Side-chain replacements in a nanobody against a bacterial toxin

The target is a bacterial toxin, or possibly one domain of it, with the sequence: MRKLQMLKAARELHDLKIPPGNRLEPLKGDLKGHWSIRVNQQWRLVFEWDDDKEATDVYFDDYHK

The site spans the target's N-terminal helix and several strands with their adjoining loops, and mixes hydrophobic and charged side chains. The binder is a 123-residue nanobody, numbered sequentially rather than by an antibody scheme, that starts as: QVQLVESGGGLAKPGGSLRLSCVATGTLRNVLLAGWYRQAPGKDRELVAEIPSRGSTNYADSVKGRFTISRDDAKNAVYLQMSDLKSEDTAVYYCNIIDLLSPTRRLSFREYWGQGTRVTVSS

Modelled complex:
Amino acid sequence: MRKLQMLKAARELHDLKIPPGNRLEPLKGDLKGHWSIRVNQQWRLVFEWDDDKEATDVYFDDYHK
Amino acid sequence: QVQLVESGGGLAKPGGSLRLSCVATGTLRNVLLAGWYRQAPGKDRELVAEIPSRGSTNYADSVKGRFTISRDDAKNAVYLQMSDLKSEDTAVYYCNIIDLLSPTRRLSFREYWGQGTRVTVSS
Repeated sequence: MRKLQMLKAARELHDLKIPPGNRLEPLKGDLKGHWSIRVNQQWRLVFEWDDDKEATDVYFDDYHK
Repeated sequence: QVQLVESGGGLAKPGGSLRLSCVATGTLRNVLLAGWYRQAPGKDRELVAEIPSRGSTNYADSVKGRFTISRDDAKNAVYLQMSDLKSEDTAVYYCNIIDLLSPTRRLSFREYWGQGTRVTVSS
């Protein structure tokens, strides 16, 4: 829940670099154009960042996938 | 308006089994995460199990190998199969669902909680 609220509240992508534990990173390969933030040891939230400055297509996924 | 209705609780003996069900009334759009929590008397509510729409399930260490969470999105249902029950499993069990309302504009989601179903494990 907390990480979902962070995605909802972010106004710019770089807001998600704080706290550093988010481990904001761009994804590669089939997920090129997506970003992720860490939720816990098991999960990340995967999303796109729209030109309207908001997260879209949000879902949980395994962190080490 | 969505309401979560839990069932399947009751009295069990140690080593026994129970199956908890949680069914939503109304329409869920995209269940992003569903889970079961429990609260024993005098303790804080704790996570038991959770299942995302994508990715692996997550279990509390105390229930791994004994409990299995599952979901049926067509029925708007979440289940908890409890096996090898122990007295420590005695608690009120709560269903939790996070529903993603609209992914195309500002991120919008709602969190729902059930009323709880009581599980008592005693000899």

All structures are computed, and each verdict on binding comes from a predicted score for the interface, not from measurement. Each design is compared with the parent sequence, the best one up to that point.

The first design carries P103S in the binder's CDR3 loop and is about level with the starting sequence by the score. The proline only grazes target T56 and D57, whereas the serine forms a backbone-to-backbone hydrogen bond with D57. The bond brings no evident benefit, and P103 stays.

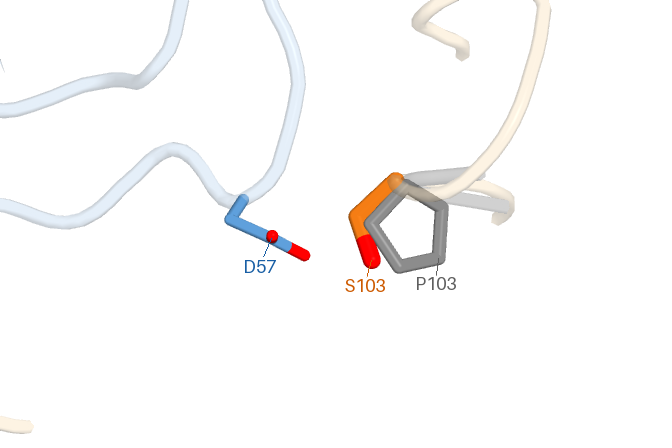
P103S beside target D57, with the old side chain in gray, the new one in orange and the target in blue. The close-ups each come from a single predicted structure, whose polar contacts are dashed; some don't hold up in repeat predictions, and the text doesn't count them.

P52T, in CDR2, gives a design that is superior by the score. Threonine rests against target W43 and F60, as proline does, but nearby binder S56 rearranges. It gives up backbone hydrogen bonds to target Q42, W43 and D62, gains side-chain bonds to the first two, and packs against W43. Removing the proline ring may let the loop present this serine better. T52 is carried forward.

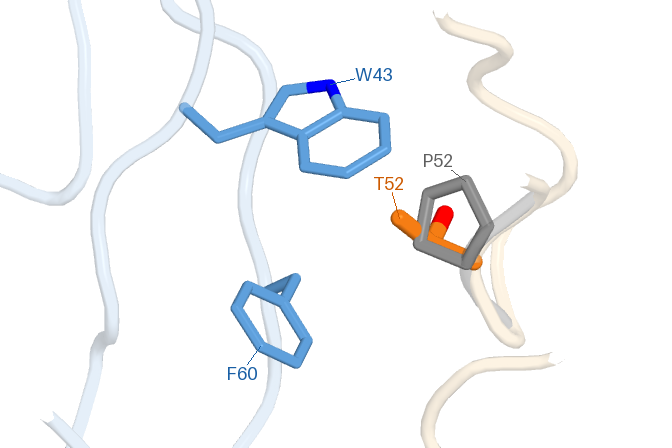
P52T with target W43 and F60.

With R54Q, L100I, R105T and S108E together, the design is far superior by the score. Binder E108 forms a salt bridge with target K8, where serine has no stable contact. Binder Q54 still lies against target Y59, while I100 and T105 contribute little or no contact. Elsewhere in CDR3, the T104 and L107 backbones bond to target K53 and A55 respectively, and R106 trades a backbone bond to target E54 for a salt bridge. Charge pairing and a better-seated loop plausibly explain the gain, though no replacement is isolated. All four enter the parent sequence.

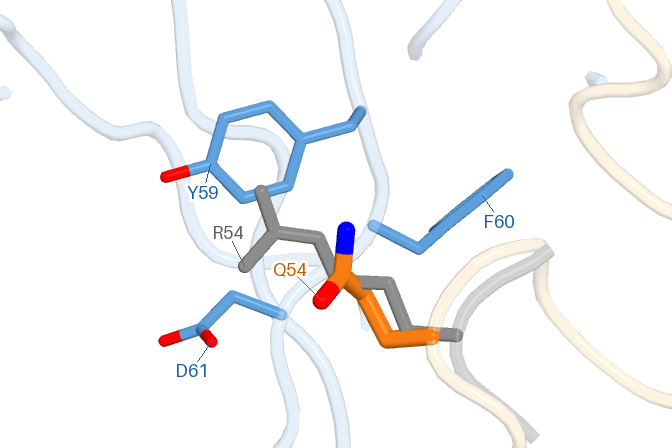
R54Q with target Y59, F60 and D61.

The combination of L33I, T57H, T104E and R106Y is far inferior by the score. The model cannot place this binder reliably, so its contacts are unknown. In the parent sequence, L33 covers target W43 and F60, T57 and T104 make backbone bonds, and R106 pairs with target E54. Tyrosine cannot supply that charge, but any of the four could be responsible.

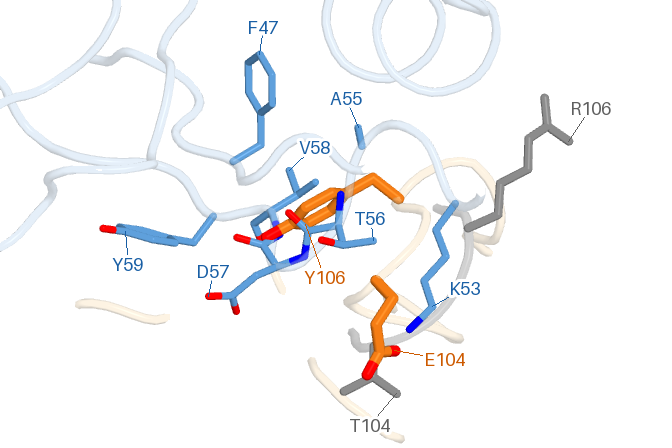
R106Y and T104E laid onto the parent pose, near target K53 and A55 through Y59.

A design bearing E50H, R106Q, L107A and F109Q is also far inferior, with no dependable placement. In the parent sequence, L107 and F109 cover the target helix, E50 touches target W43, and R106 makes its salt bridge. Losing two large hydrophobic side chains is a likely, though unseparated, cause.

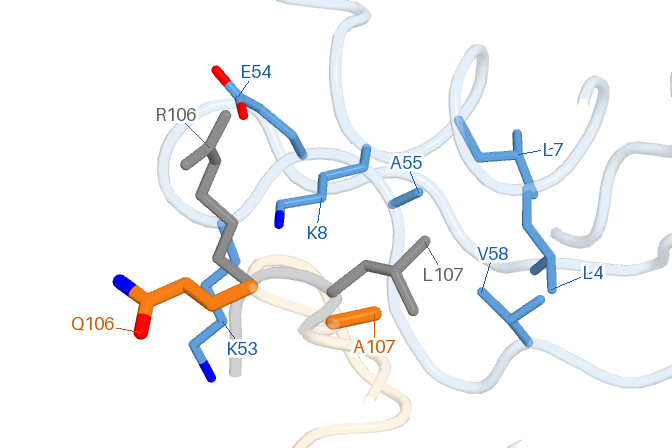
L107A and R106Q laid onto the parent pose, near target L7, K8, K53, E54 and V58.

S56I alone is inferior by the score. The serine hydrogen-bonds to target Q42, W43 and D62, whereas isoleucine only packs against W43, D61 and D62. Binder T57 also loses its backbone bond to target Q42. This spot appears to suit a small hydrogen-bonding group better than added hydrophobic bulk.

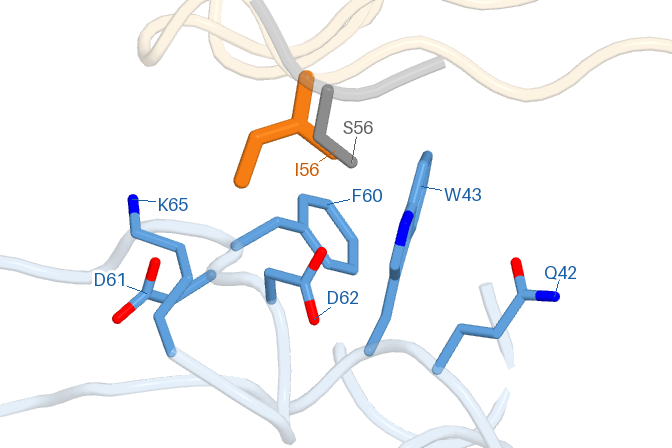
S56I among target Q42, W43, D61 and D62.

Introducing T52N, I100L, T105R and E108D makes the design inferior by the score. Binder N52 exchanges packing on target F60 for a bond to its backbone, and binder D108 loses the salt bridge to target K8, perhaps because aspartate is one carbon shorter. Binder L100 brushes target V58 and binder R105 meets target E54, but binder L32 leaves target L4 and Y59. The new contacts apparently do not repay the losses.

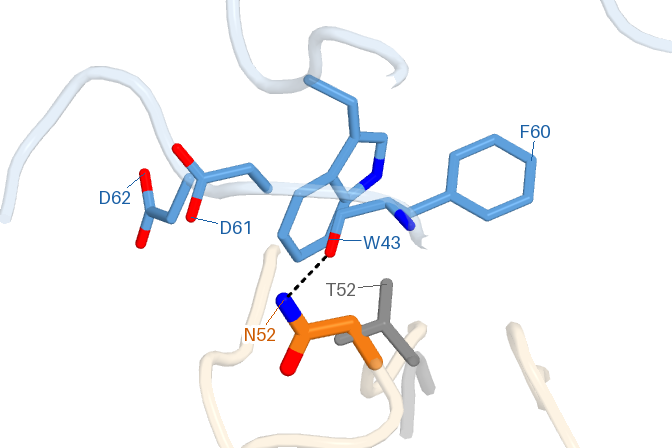
T52N with target W43, F60, D61 and D62.

T52P, Q54R, T105R and E108S restore four starting residues, and the result is far inferior by the score. Contacts at the first three positions change little, but the salt bridge to target K8 disappears and binder S56 returns to its backbone-bonded arrangement. Both features plausibly matter to the parent sequence.

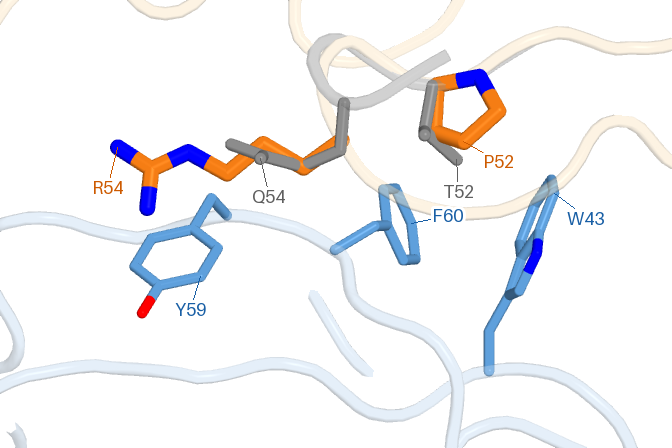
T52P and Q54R with target W43, Y59 and F60.

The score rates the design with Q54R, L101P, T105R and E108D far inferior. Binder D108 only skims target K8, while binder R54 stays on target Y59 and binder positions 101 and 105 remain peripheral. Backbone bonds from binder P103, T104 and L107 to target D57, K53 and A55 all vanish, suggesting that CDR3 no longer lines up with the target's strand.

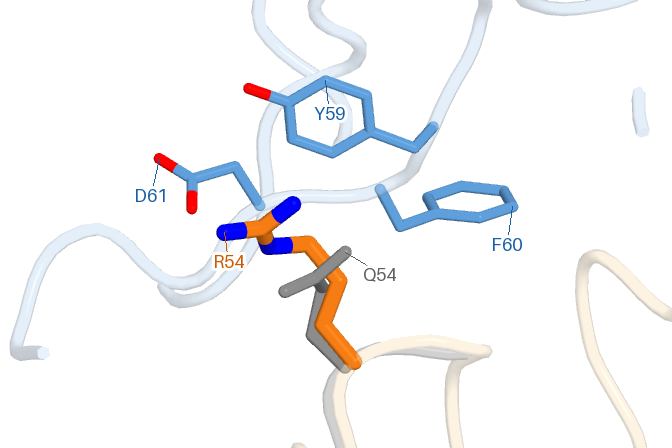
Q54R beside target Y59, F60 and D61.

Together, T52S, T104A, L107S and F109L yield a far inferior design. Binder L107 packs against target L7, K8 and V58, but serine scarcely reaches K8. Binder F109 spans target M1, L4, Q5 and K8, but leucine retains only L4. The other two replacements give up contacts with target F60 and K53. Every side chain shrinks, so reduced coverage of the target probably contributes.

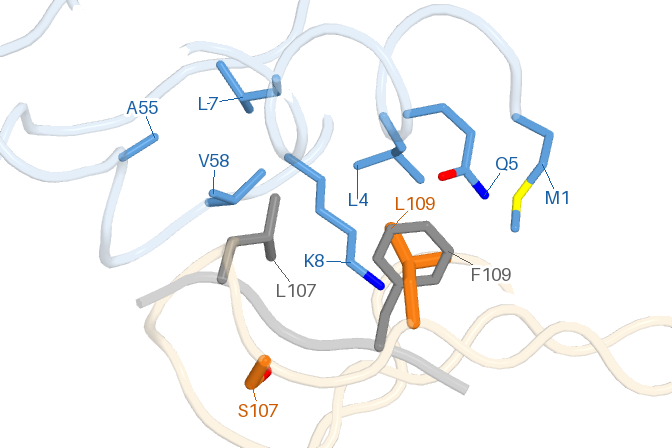
F109L and L107S with target M1, L4, Q5, L7, K8 and V58.

The single replacement L107M is far inferior by the score. Methionine touches the same target residues as leucine, L7, K8 and V58, yet the backbone bond to target A55 is lost. So are the salt bridges of binder R106 and E108 and the bond from binder T104 to target K53. Leucine's branched shape seems to position the surrounding loop in a way that hydrophobicity alone does not.

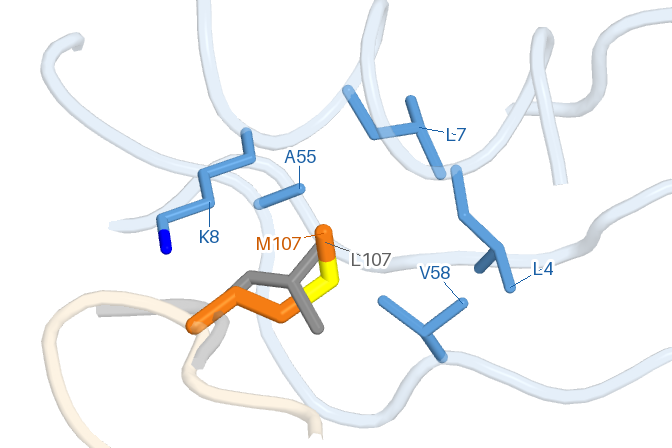
L107M among target L4, L7, K8, A55 and V58.

Combining T52P, Q54R, T105R and R110Y leaves the design far inferior to the parent sequence. Binder R54 adds a hydrogen bond to target Y59, binder R105 makes only glancing contact, and position 110 has no stable partner before or after. Proline again coincides with binder S56 losing its side-chain bonds to target Q42 and W43, which may explain part of the drop.

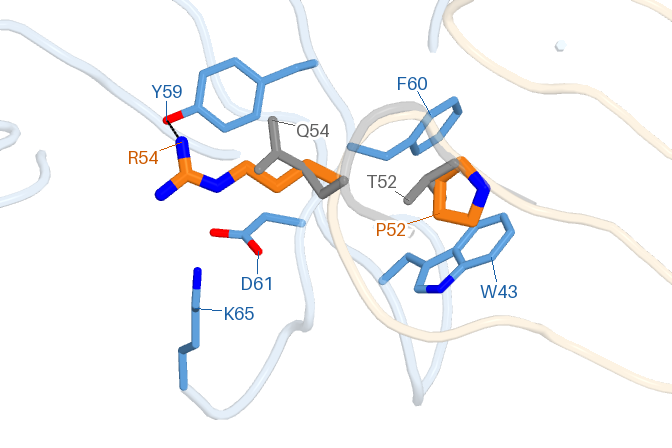
Q54R and T52P near target W43, Y59 and F60.

By the score, N58D on its own is far inferior. Both asparagine and aspartate lie against target W43, so the contacts do not explain the result. Because the two are nearly the same size, a negative charge may be poorly tolerated beside this ring, which binder E50 also touches.

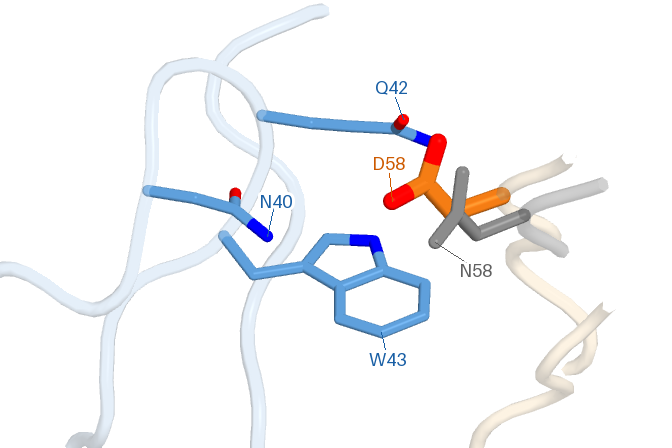
N58D with target N40, Q42 and W43.

A design with N30R, P103S, E108T and F109L proves far inferior by the score. Binder R30 gains a hydrogen bond to the backbone of target V58. However, CDR3 loses its backbone bonds to target D57 and A55 and its salt bridge to K8, and binder L109 again reaches only target L4. These losses probably outweigh the addition in CDR1.

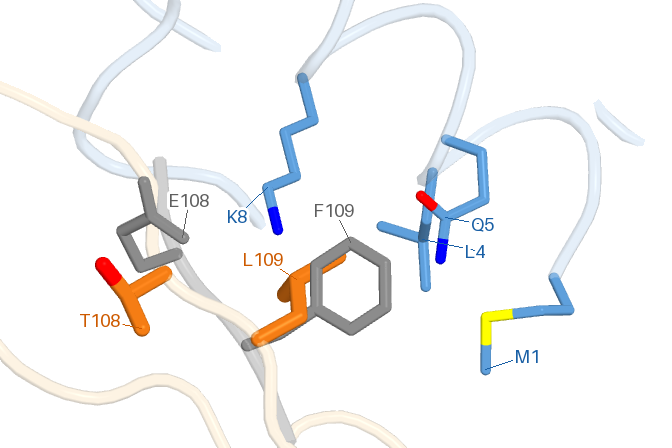
F109L and E108T with target M1, L4, Q5 and K8.

I98L, P103S, T104G and T105R, all in CDR3, produce a far inferior design. Binder L98 adds contact with target L4, binder G104 keeps the backbone bond to target K53, and binder position 105 remains marginal. The clear loss is the backbone bond between binder position 103 and target D57, a modest change that does not readily explain so large a drop.

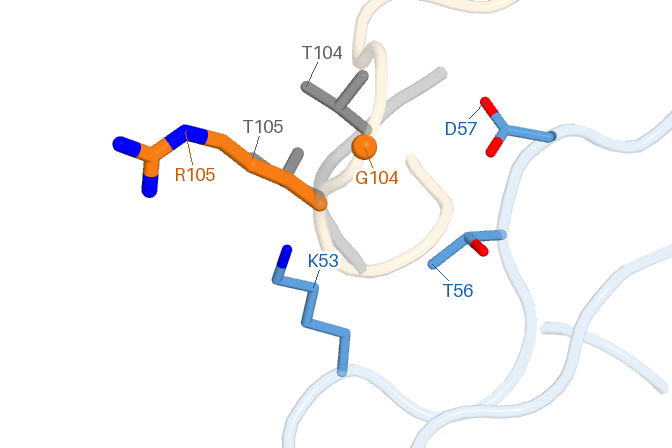
T104G and T105R with target K53, T56 and D57.

With T52N, Q54R, I98L and L101P, the design is far inferior by the score. Binder N52 again bonds to the backbone of target F60 instead of packing against it, and binder position 98 shifts from target M1 to L4 and F60. Contacts at binder positions 54 and 101 are unchanged. Binder S56 loses bonds to target Q42 and W43, and binder T104 its bond to target K53, so both loops may be disturbed.

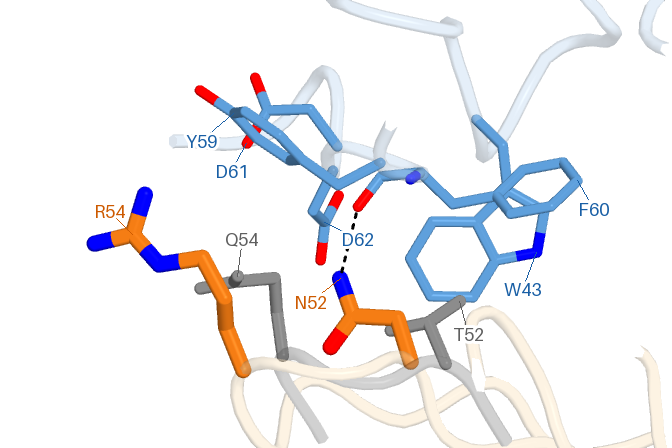
T52N and Q54R near target W43, Y59, F60 and D62.

Q54R by itself is about equivalent to the parent sequence by the score. Either side chain rests against target Y59, and glutamine is retained. This suggests that the earlier gain accompanying R54Q comes mainly from the CDR3 replacements, and that the inferior designs containing Q54R owe their losses mostly to their other changes.

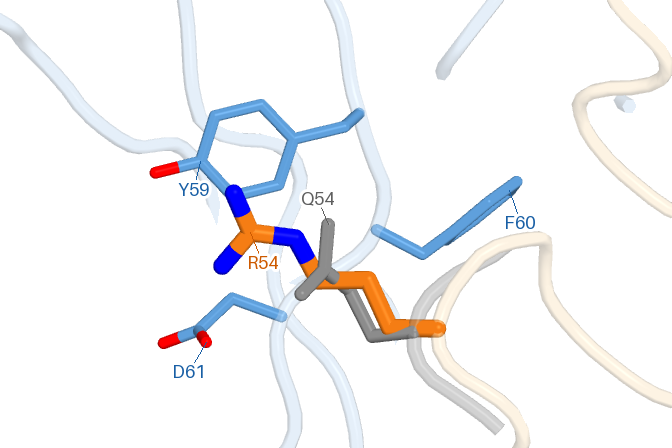
Q54R with target Y59, F60 and D61.

The set S56T, L107Q, F109Q and E111W is far inferior by the score, and no trustworthy complex emerges. In the parent sequence, S56 makes the central CDR2 hydrogen bonds, L107 and F109 cover the helix, and E111 touches target M1. Polar glutamines probably suit the helix poorly, but the four effects cannot be separated.

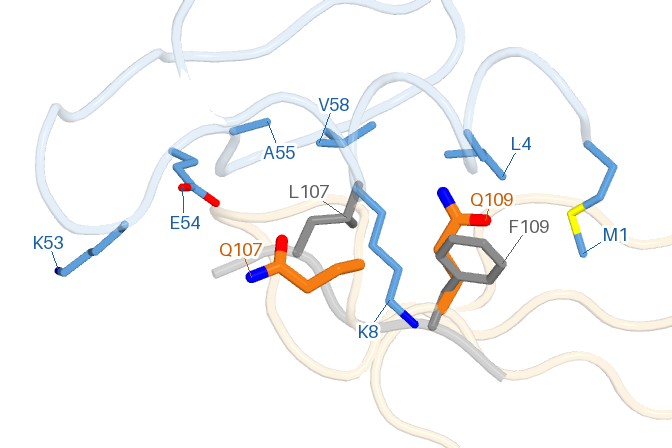
L107Q and F109Q laid onto the parent pose, near target M1, L4, K8 and V58.

T52V, G55N, T57F and I98A give a design that the score places far below the parent sequence. The replaced positions keep their contacts, and binder N55 grazes target D62. Elsewhere, binder L32 and Q54 leave target Y59 and binder S56 loses its bond to target Q42. These indirect losses may outweigh new contacts with target M1 and Q5.

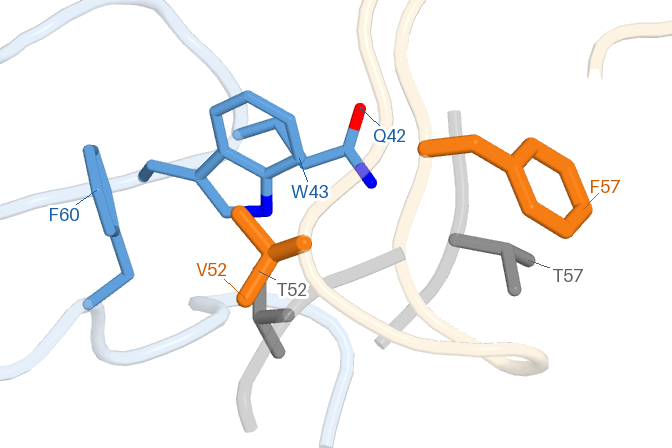
T52V and T57F with target Q42, W43 and F60.

The best design overall carries P52T, R54Q, L100I, R105T and S108E. It is far superior to the start by the score, and its interface is predicted with moderate confidence. Its sequence is: QVQLVESGGGLAKPGGSLRLSCVATGTLRNVLLAGWYRQAPGKDRELVAEITSQGSTNYADSVKGRFTISRDDAKNAVYLQMSDLKSEDTAVYYCNIIDILSPTTRLEFREYWGQGTRVTVSS

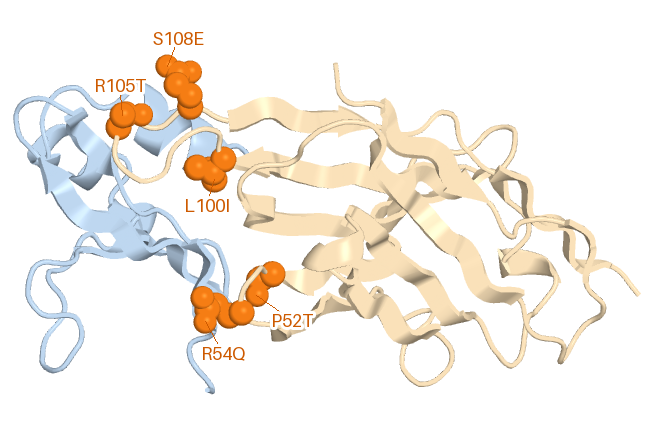
The whole final complex, with the target in pale blue, the binder in pale orange and side chains that differ from the start as orange spheres.

The predictions favor a binder that holds two parts of this target. Around target W43, Y59 and F60, they favor hydrophobic packing from binder L32 and L33, threonine at 52 and neutral asparagine at 58, with a small serine at 56 hydrogen-bonding to target Q42, W43 and D62. Binder position 54 accepts glutamine or arginine. On the target helix, they favor branched leucine at binder position 107 and, on evidence from combined replacements only, aromatic phenylalanine at 109, glutamate at 108 facing target K8, and arginine at 106 facing nearby target E54. The backbones of binder P103, T104 and L107 tie CDR3 to target D57, K53 and A55.

The clearest things to avoid in the binder, each lowering predicted binding on its own, are proline at 52, isoleucine at 56, aspartate at 58 and methionine at 107. Combined replacements also argue, less firmly, against small or polar residues at 107 and 109, shorter side chains at 108 and arginine at 105.